User: The target is an SCP2 domain-containing protein from Candidatus Thorarchaeota, possibly one domain of a longer chain.
Target sequence: MTNDEIIAQIRELGKRFDDPKIQRRFKEFNKTLQFVFPDIDMQIYMRIGDAELLEVTEGTTDAEMTVTMDSAVFFRIMDKSESPMAAYQAGKLKTKGEVPDLLKLQKLML
Starting binder, a nanobody: QVQLVESGGGLVQAGGSLRLSCAASGSNGRIRQMGWYRQAPGKQRELVAAIFSGGRIRYADSVKGRFTLSRDNAKNTVYLQMNSLKPEDTAVYYCNVWARDDYWGQGTQVTVSS

Predicted structure:
């Protein structure tokens, strides 16, 4: 199912924190994030702390960052057929949050 | 690798109680999240309750006040106490453990008769 696949992909993304470069970039980074997928009426809450992905759950909760996109855009970003910046520039991906935080989040996805 | 042992399902009358248990064994790094999902026929799997490594617990709105998730850290075991059961709670309940990788139990049937 699509929401199971999204959760699995986000949990797999958490393995990026095994990379020492990612660990250094996210040292002392403690933020909350919500992905919103309007096409499937799905919201996913995440907590990132101490260079680790700590929590991934379905549901709507206040978060310091919000990223909104259709699920197909998410899968293309995860399989690297579309960059997050290109999706943002094309209006396919919308963000809310502090710019430095959002730029750092983008590094996790590259 | 992590192996999951689920127990506690069954048939119960509306208003009754059941207690589910899931014990995790093996190694896959620090356990980040443990909990329960359920899937009713023809529906997508949905979160019931999850506990995070820091002790914070999240419940689905549909079970708040009726279900209680607890964890025994020494045994890497989570328990779901299900009270005031309703026929709409009928589903297969899956244990989920997220460590480095994501692990799912085989599922245990809970059937609530009216």
């Amino acid at each position: 199912m699509t929401n199971d696949e999204i959760i699995a992909q986000i949990r797999e993304l958490g393995k990026r924190f095994d990379d020492p470069k990612i660990q250094r970039r996210f040292k002392e980074f403690n933020k909350t994030l919500q992905f919103v997928f309007p096409d499937i009426d799905m919201q996913i809450y995440m907590r990132i702390g101490d260079a680790e992905l700590l929590e991934v759950t379905e549901g709507t909760t206040d978060a310091e960052m919000t990223v909104t996109m259709d699920s197909a855009v998410f899968f293309r970003i995860m399989d690297k057929s579309e960059s997050p910046m290109a999706a943002y520039q094309a209006g396919k991906l919308k963000t809310k949050g502090e710019v430095p935080d959002l730029l750092k989040l983008q590094k996790l996805m590259l | 690798q992590v192996q999951l042992v689920e127990s506690g399902g069954g048939l119960v009358q509306a208003g009754g109680s059941l207690r589910l248990s899931c014990a995790a064994s093996g190694s896959n790094g620090r356990i980040r999240q443990m909990g329960w999902y359920r899937q009713a026929p023809g529906k997508q799997r949905e979160l019931v309750a999850a506990i995070f490594s820091g002790g914070r617990i999240r419940y689905a709105d549909s079970v708040k006040g009726r279900f209680t998730l607890s964890r025994d850290n020494a045994k890497n075991t989570v328990y779901l106490q299900m009270n005031s059961l309703k026929p709409e709670d009928t589903a297969v309940y899956y244990c989920n453990v997220w460590a480095r990788d994501d692990y799912w139990g085989q599922g245990t049937q809970v059937t609530v008769s009216s």
Which surface is the binder meant to hold?

Reply: One built from helices, strands and a loop. Target residues Arg11, Glu12, Lys15 and Asp18 lie on helices, Tyr45, Arg47 and Glu52 to Glu58 on strands, and Gly59 to Thr61 in a loop. It is a strongly charged site with a small greasy patch at Leu53, Leu54 and Val56. The binder meets it with all three CDRs, numbered here sequentially along the chain. Everything we discuss, structures and outcomes alike, is a model's prediction that no experiment has checked.

User: The first round pairs two CDR1 swaps, p.Arg32Lys and p.Gln33Glu. What do the old residues do?

Reply: Arg32 forms a salt bridge with target Glu52 and hydrogen-bonds to the backbone of Leu53. Gln33 hydrogen-bonds to Arg11 and to the backbone of Val56. The pair is predicted to destabilize the complex, so the template stays. Lys32 keeps both of arginine's contacts, and Glu33 gains a salt bridge with Arg11 but gives up Val56. That lost hydrogen bond may be part of the cost.

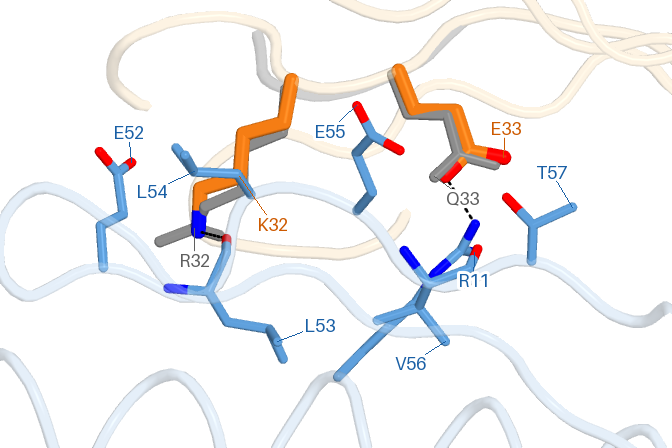
Close-up of p.Arg32Lys and p.Gln33Glu near target Arg11, Glu52 and Val56, with the old side chains gray, the new ones orange and the target's residues blue. These views use one predicted model apiece and draw its polar contacts as dashes; the text counts only contacts that most of the models share.

User: Next come p.Arg30Lys in CDR1 and p.Arg58Lys in CDR2. Arg30 pairs with target Glu52, while Arg58 lies against Thr57 and Gly59 and hydrogen-bonds to Thr61 and the backbone of Glu58. Does lysine serve as well?

Reply: The prediction shows essentially no change, and the template stays. Lys30 has no steady contact, and Lys58 keeps only Thr57, by packing and a hydrogen bond. Both swaps preserve positive charge, which may be why so little shifts.

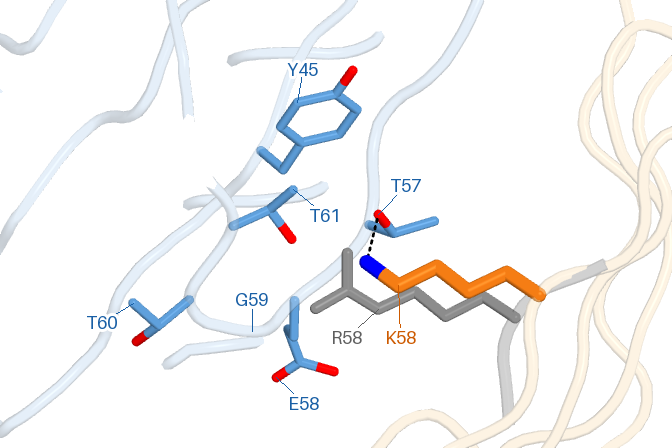
Close-up of p.Arg58Lys beside target Thr57, Glu58, Gly59 and Thr61.

User: Now p.Arg30Lys returns, this time with p.Gly54Asp in CDR2. Gly54 touches nothing steadily. What happens?

Reply: A predicted gain, and both swaps enter the template. Lys30 now holds the salt bridge with Glu52, and Asp54 forms a new one with target Arg47. Opposite charges meeting at Arg47 probably help, though the pair is not separated here. Around them, Arg32 shifts to Gly14, Tyr37 reaches Arg11, and Arg56 loses its salt bridge with Glu55.

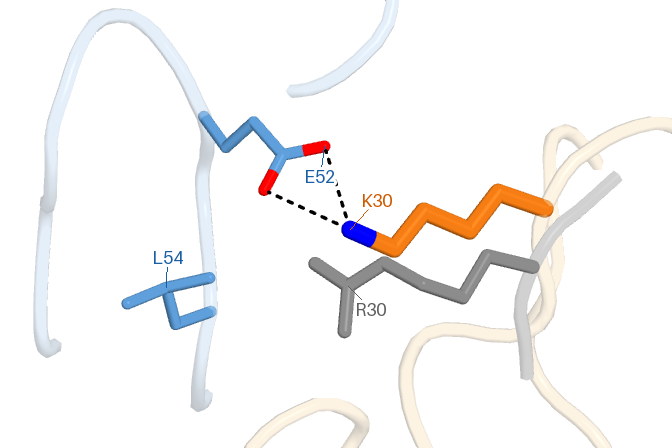
Close-up of p.Arg30Lys near target Glu52 and Leu54.

User: On this template, the round is p.Arg32Ile with p.Arg58Lys. What is at stake?

Reply: Arg32 packs against Gly14 and hydrogen-bonds to its backbone. Arg58 packs on Tyr45 and Thr57, pairs with Glu55, and hydrogen-bonds to Thr57 and Thr61. Together the swaps are predicted to destabilize the complex, so neither is kept. Ile32 rests on Leu54 instead, while Lys58 holds Glu55 and Thr57 but drops Tyr45 and Thr61. Isoleucine cannot replace arginine's charge or hydrogen bonding, a likely contributor.

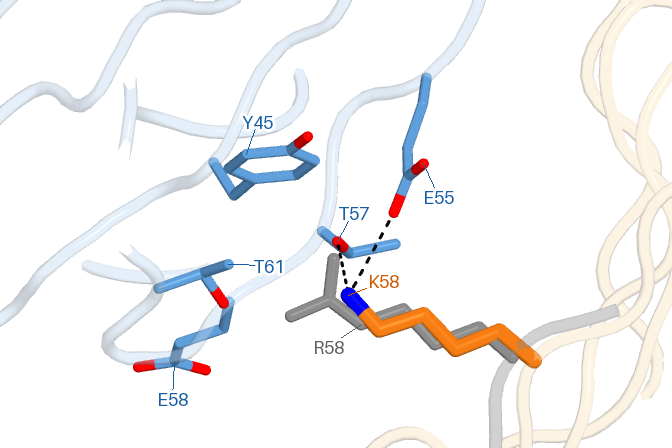
Close-up of p.Arg58Lys near target Tyr45, Glu55, Thr57 and Thr61.

User: p.Arg32Lys and p.Gln33Glu come up again, now on the newer template. Gln33 makes only glancing contact with Arg11, Glu55, Val56 and Thr57 here, and Arg32 still sits at Gly14. Is the result different?

Reply: It is a large predicted loss, and the template is unchanged. Lys32 packs on Glu52 and leaves Gly14; Glu33 again forms a salt bridge with Arg11. Arg56 even regains Glu55, though Leu47 loses its packing on Thr57. These contacts do not account for so large a drop.

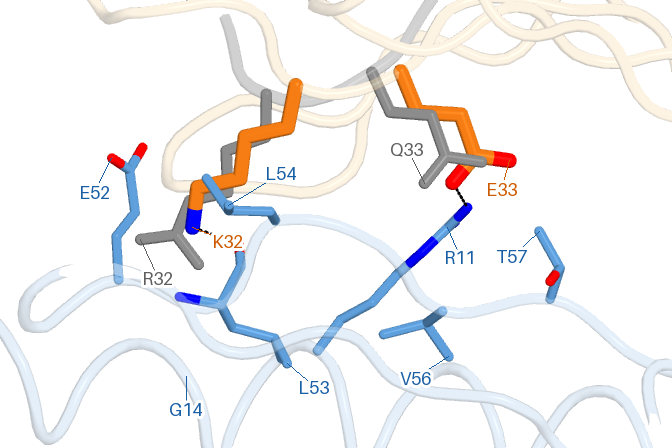
Close-up of p.Arg32Lys and p.Gln33Glu near target Arg11, Gly14, Glu52 and Val56.

User: What about p.Arg58Lys with p.Trp98Tyr in CDR3? Trp98 covers Arg11, Leu53, Glu55 and Val56, and Arg58 has the contacts you just listed.

Reply: The complex is predicted to be strongly destabilized, and the template stands. Tyr98 packs only on Arg11, adding a hydrogen bond to its backbone, while Lys58 keeps Glu55 and Thr57. Tyrosine is aromatic but smaller, so the lost cover over Leu53 and Val56 is a plausible cause, though the swaps came together.

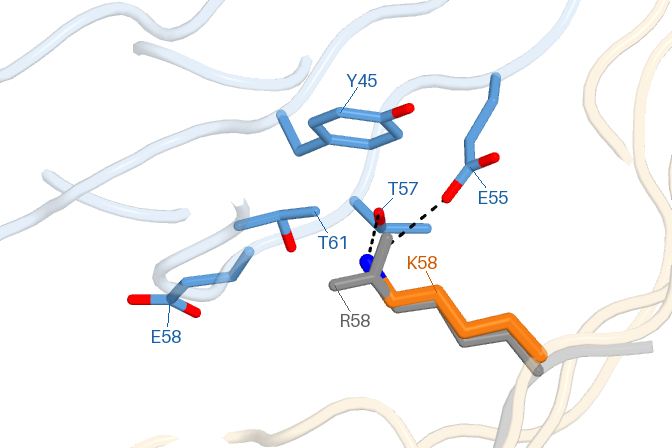
Close-up of p.Arg58Lys near target Tyr45, Glu55, Thr57 and Thr61.

User: Then a single swap, p.Arg32Ser, where the arginine contacts Gly14. Could a small polar residue do?

Reply: The model predicts a heavy loss, so Arg32 remains. Ser32 cannot be placed with confidence, so there are no new contacts to read. Serine is short and uncharged, which probably leaves arginine's role unfilled.

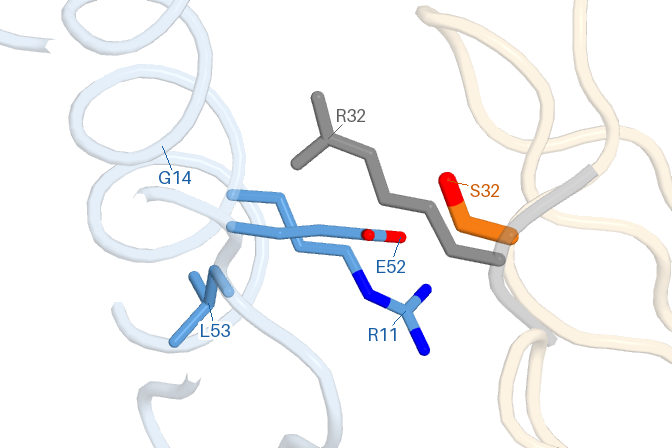
Close-up of p.Arg32Ser near target Arg11, Gly14, Glu52 and Leu53.

User: The next round reverses a charge and adds one: p.Arg56Asp in CDR2 and p.Asn96Glu in CDR3. Arg56 packs on Arg47 despite the like charge, and Asn96 hydrogen-bonds to Arg11. Do negative residues fit better?

Reply: On paper they should, yet the pair is predicted to destabilize the complex severely, and it is dropped. Asp56 does form a salt bridge with Arg47, and Glu96 forms one with Arg11. Arg32 also turns from Gly14 to Asp18. The contacts leave the loss unexplained; well-matched charges alone do not guarantee a gain.

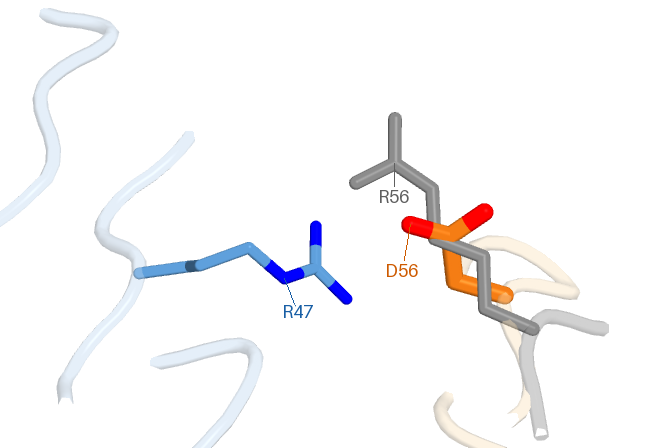
Close-up of p.Arg56Asp beside target Arg47.

User: CDR3 next, with p.Trp98Lys and p.Arg100Trp. Trp98 has its broad packing, and Arg100 pairs with Asp18 while lying along Lys15. What if the aromatic and the charge trade roles?

Reply: Another severe predicted loss; the template holds. Neither new side chain has a trustworthy position. A likely reason is that lysine is a poor stand-in for tryptophan's large aromatic surface, and tryptophan has no charge to offer Asp18.

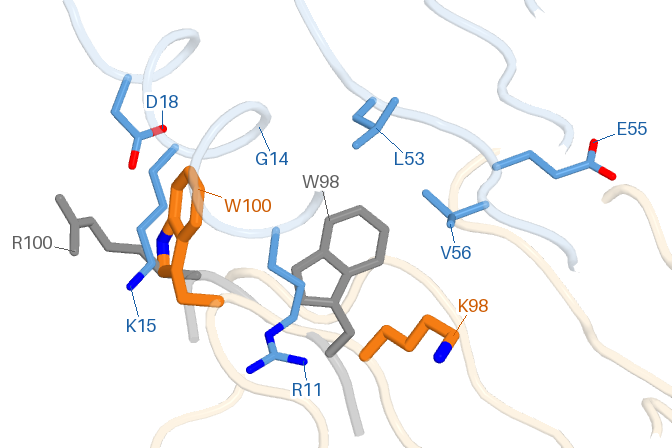
Close-up of p.Trp98Lys and p.Arg100Trp near target Arg11, Lys15, Asp18, Leu53 and Val56.

User: And p.Arg100Lys alone, which keeps the positive charge near Asp18?

Reply: That is a predicted loss too, though a less severe one, and Arg100 stays. Lys100 only grazes Lys15 and Asp18, without arginine's salt bridge. Charge by itself seems insufficient here; arginine's larger side chain may matter.

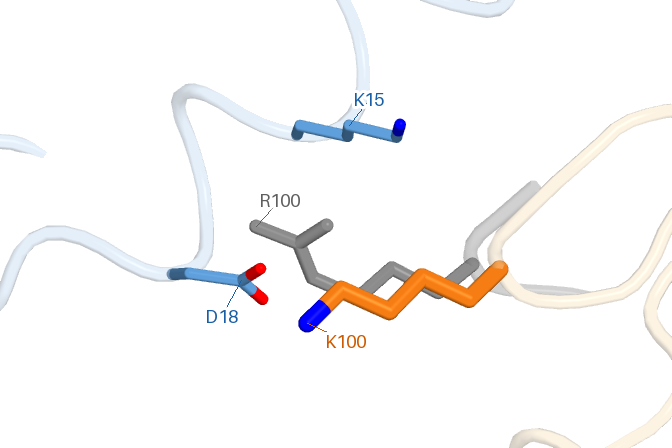
Close-up of p.Arg100Lys beside target Lys15 and Asp18.

User: Now p.Arg32Ile is tried without a partner. Arg32 is still at Gly14. Does that settle the earlier pair?

Reply: It helps: alone, the swap gives a large predicted loss and is not kept. Ile32 again packs on Leu54 and abandons Gly14, and Leu47 loses Thr57. Greasy contact with Leu54 apparently does not repay the lost charge and polarity. The earlier pair's loss therefore need not be blamed on Lys58.

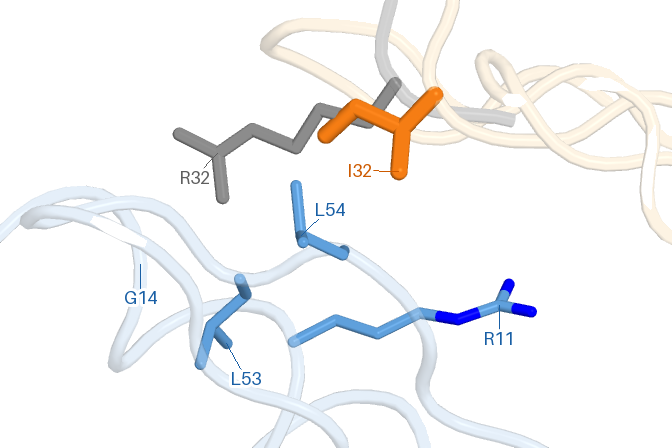
Close-up of p.Arg32Ile near target Arg11, Gly14, Leu53 and Leu54.

User: In CDR2, p.Phe52Thr replaces an aromatic that packs on Glu55 and Thr57. Is that surface worth giving up?

Reply: The swap is predicted to stabilize the complex, and it joins the template. Thr52 still packs on Glu55, while neighboring Gln33 now packs there too and hydrogen-bonds to Thr57. A small polar residue may simply suit this polar stretch better than phenylalanine. Arg32 leaves Gly14 and Tyr37 leaves Arg11, so the gain has a price.

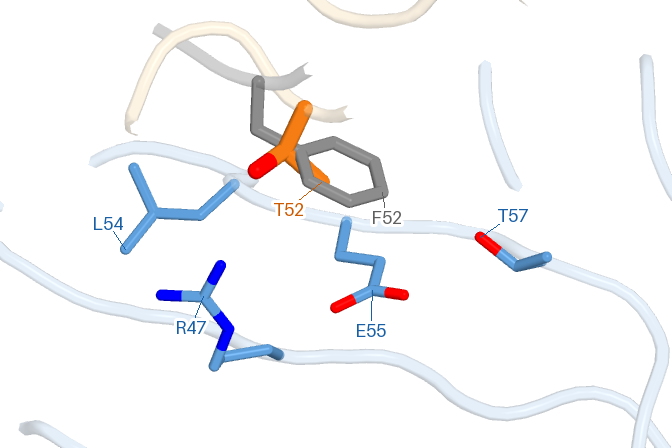
Close-up of p.Phe52Thr near target Arg47, Leu54, Glu55 and Thr57.

User: With that in place, the round is p.Arg32Leu and p.Gln33Trp. Arg32 now hydrogen-bonds to the backbone of Leu53, and Gln33 touches Glu55, Val56 and Thr57. Would more greasy surface help?

Reply: Not by this prediction, which is a steep loss; both swaps are discarded. Neither Leu32 nor Trp33 settles into a reliable position. Both give up polar groups beside a polar, charged strand, a probable part of the problem.

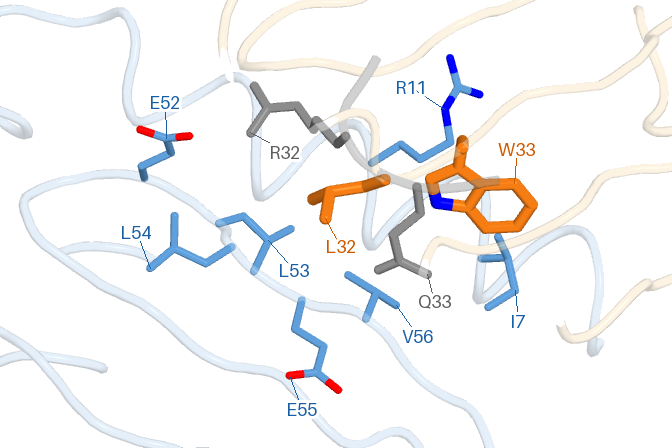
Close-up of p.Arg32Leu and p.Gln33Trp near target Arg11, Glu52, Leu53, Glu55 and Val56.

User: p.Trp98Leu with p.Arg100Lys, then. The old pair still covers Arg11, Leu53, Glu55 and Val56 on one side and holds Asp18 on the other. Is leucine enough?

Reply: The pair is predicted to destabilize the complex greatly, leaving the template as it was. Both new side chains lack a dependable position. Leucine is greasy but smaller and not aromatic, which may cost contact, while Lys100 already showed a loss alone.

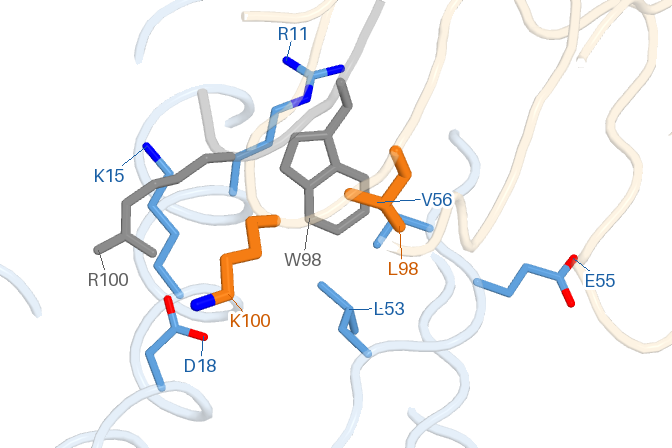
Close-up of p.Trp98Leu and p.Arg100Lys near target Arg11, Lys15, Asp18, Leu53 and Val56.

User: p.Gln33Leu by itself? Gln33 packs on Glu55 and hydrogen-bonds to Thr57 and the backbone of Val56.

Reply: A large predicted loss, so Gln33 stays. Leu33 has no well-defined position. Its side chain is similar in size but cannot hydrogen-bond, which points to glutamine's polar end as the valuable part.

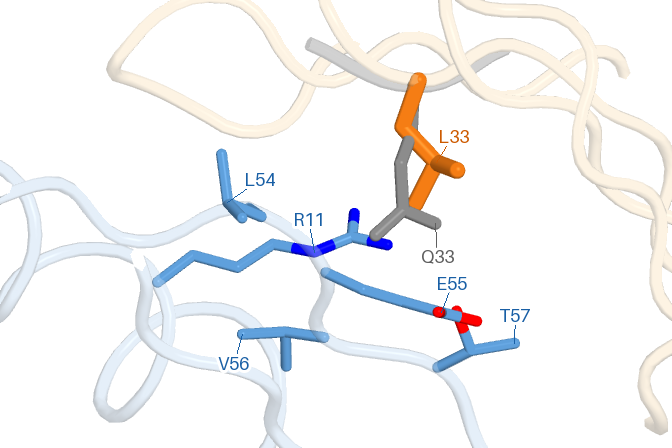
Close-up of p.Gln33Leu, laid onto the earlier design's pose, near target Arg11, Glu55, Val56 and Thr57.

User: Two CDR2 swaps follow: p.Asp54Tyr, giving up the salt bridge with Arg47, and p.Arg58Lys, where arginine packs on Tyr45 and Thr57 and pairs with Glu55. What is the verdict?

Reply: The two together bring a predicted gain and become part of the template. Tyr54 packs on Arg47 and Leu54 and hydrogen-bonds to Glu55. Lys58 packs on Thr57 and hydrogen-bonds to the backbone of Thr60, while Arg56 moves off Arg47 to pair with Glu55. Tyrosine's mix of aromatic surface and polarity plausibly suits this spot, but the credit cannot be divided.

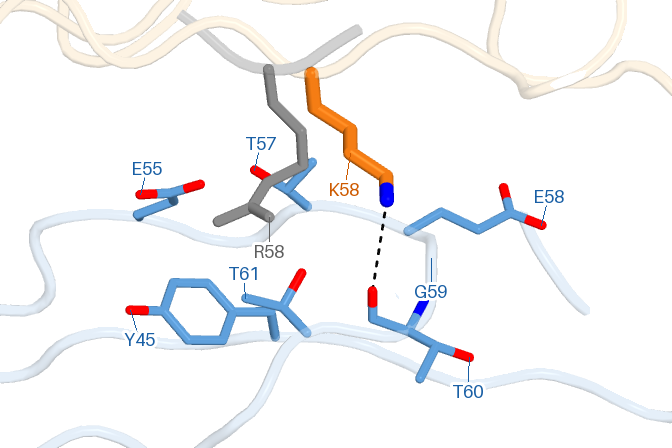
Close-up of p.Arg58Lys near target Tyr45, Glu55, Thr57 and Thr60.

User: p.Tyr54Lys now tests that tyrosine alone. Can lysine take over its contacts with Arg47, Leu54 and Glu55?

Reply: Apparently not: the predicted loss is large, and Tyr54 is retained. Lys54 finds no steady contact, Lys58 loses Thr57 and Thr60, and Gln33 loses its hydrogen bond to Thr57. Putting a positive charge near Arg47 is a likely drawback.

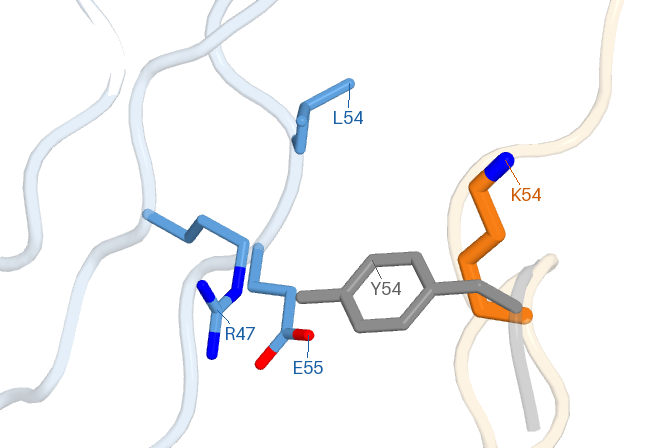
Close-up of p.Tyr54Lys near target Arg47, Leu54 and Glu55.

User: And p.Arg32Asp with p.Arg56Gly? Arg32 now pairs with Glu52 and hydrogen-bonds to the backbone of Leu53; Arg56 packs on Tyr45 and Glu55, pairs with Glu55 and hydrogen-bonds to Thr61.

Reply: This pair is also predicted to destabilize the complex strongly, and the template is kept. Neither replacement is confidently placed. Aspartate would bring negative charge toward Glu52, and glycine has no side chain to replace arginine's contacts, so both may contribute.

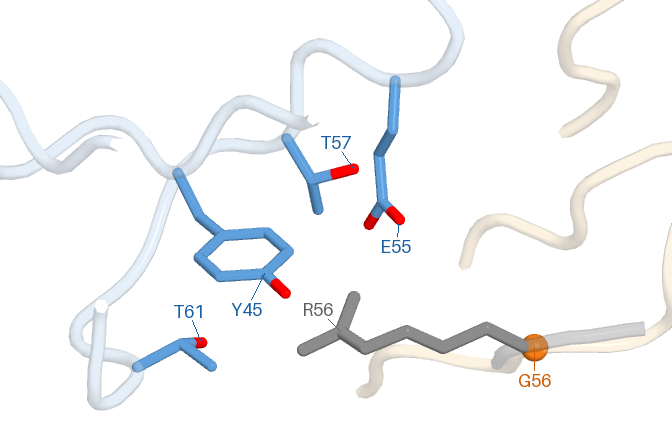
Close-up of p.Arg56Gly, laid onto the earlier design's pose, near target Tyr45, Glu55, Thr57 and Thr61.

User: Where does that leave the design?

Reply: The best design is the current template, which carries p.Arg30Lys, p.Phe52Thr, p.Gly54Tyr and p.Arg58Lys relative to the start, with a large predicted gain overall.
Final sequence: QVQLVESGGGLVQAGGSLRLSCAASGSNGKIRQMGWYRQAPGKQRELVAAITSYGRIKYADSVKGRFTLSRDNAKNTVYLQMNSLKPEDTAVYYCNVWARDDYWGQGTQVTVSS

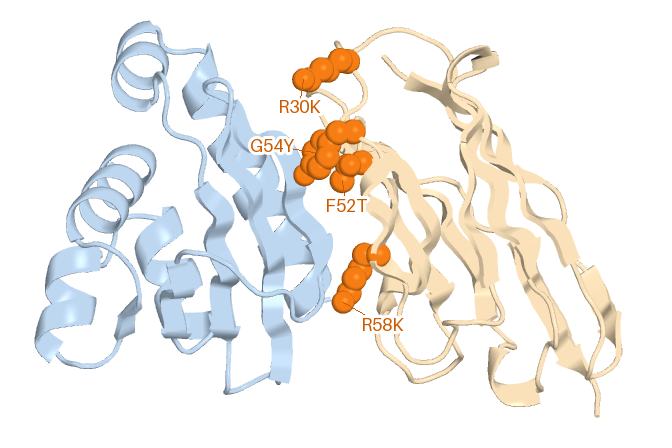
The whole final complex, with the target pale blue, the binder pale orange and the side chains that differ from the start as orange spheres.

User: So what does this target want from a binder?

Reply: The predictions favor arginine at binder position 32, near Glu52 and Leu53: serine and isoleucine each lose heavily alone, and lysine, leucine and aspartate lose in pairs. Position 33 favors glutamine, which can hydrogen-bond along the Glu55 to Thr57 strand; leucine fails alone, glutamate and tryptophan in pairs.

In CDR2, a small polar threonine suits position 52. Position 54 favors tyrosine against Arg47, Leu54 and Glu55; aspartate also came with a gain, but lysine is strongly disfavored. Lysine is tolerated at 30 and 58, though its own share in any gain is unresolved. Arg56 looks worth keeping for Glu55, but its replacements were only tried in pairs.

In CDR3, the predictions favor a large aromatic, tryptophan, at 98 over Arg11, Leu53 and Val56, with the caution that every replacement had a partner. Arginine at 100 answers Asp18 better than lysine does. The things to avoid are greasy residues at 32 and 33, positive charge at 54 beside Arg47, and the assumption that a new salt bridge must bring a gain.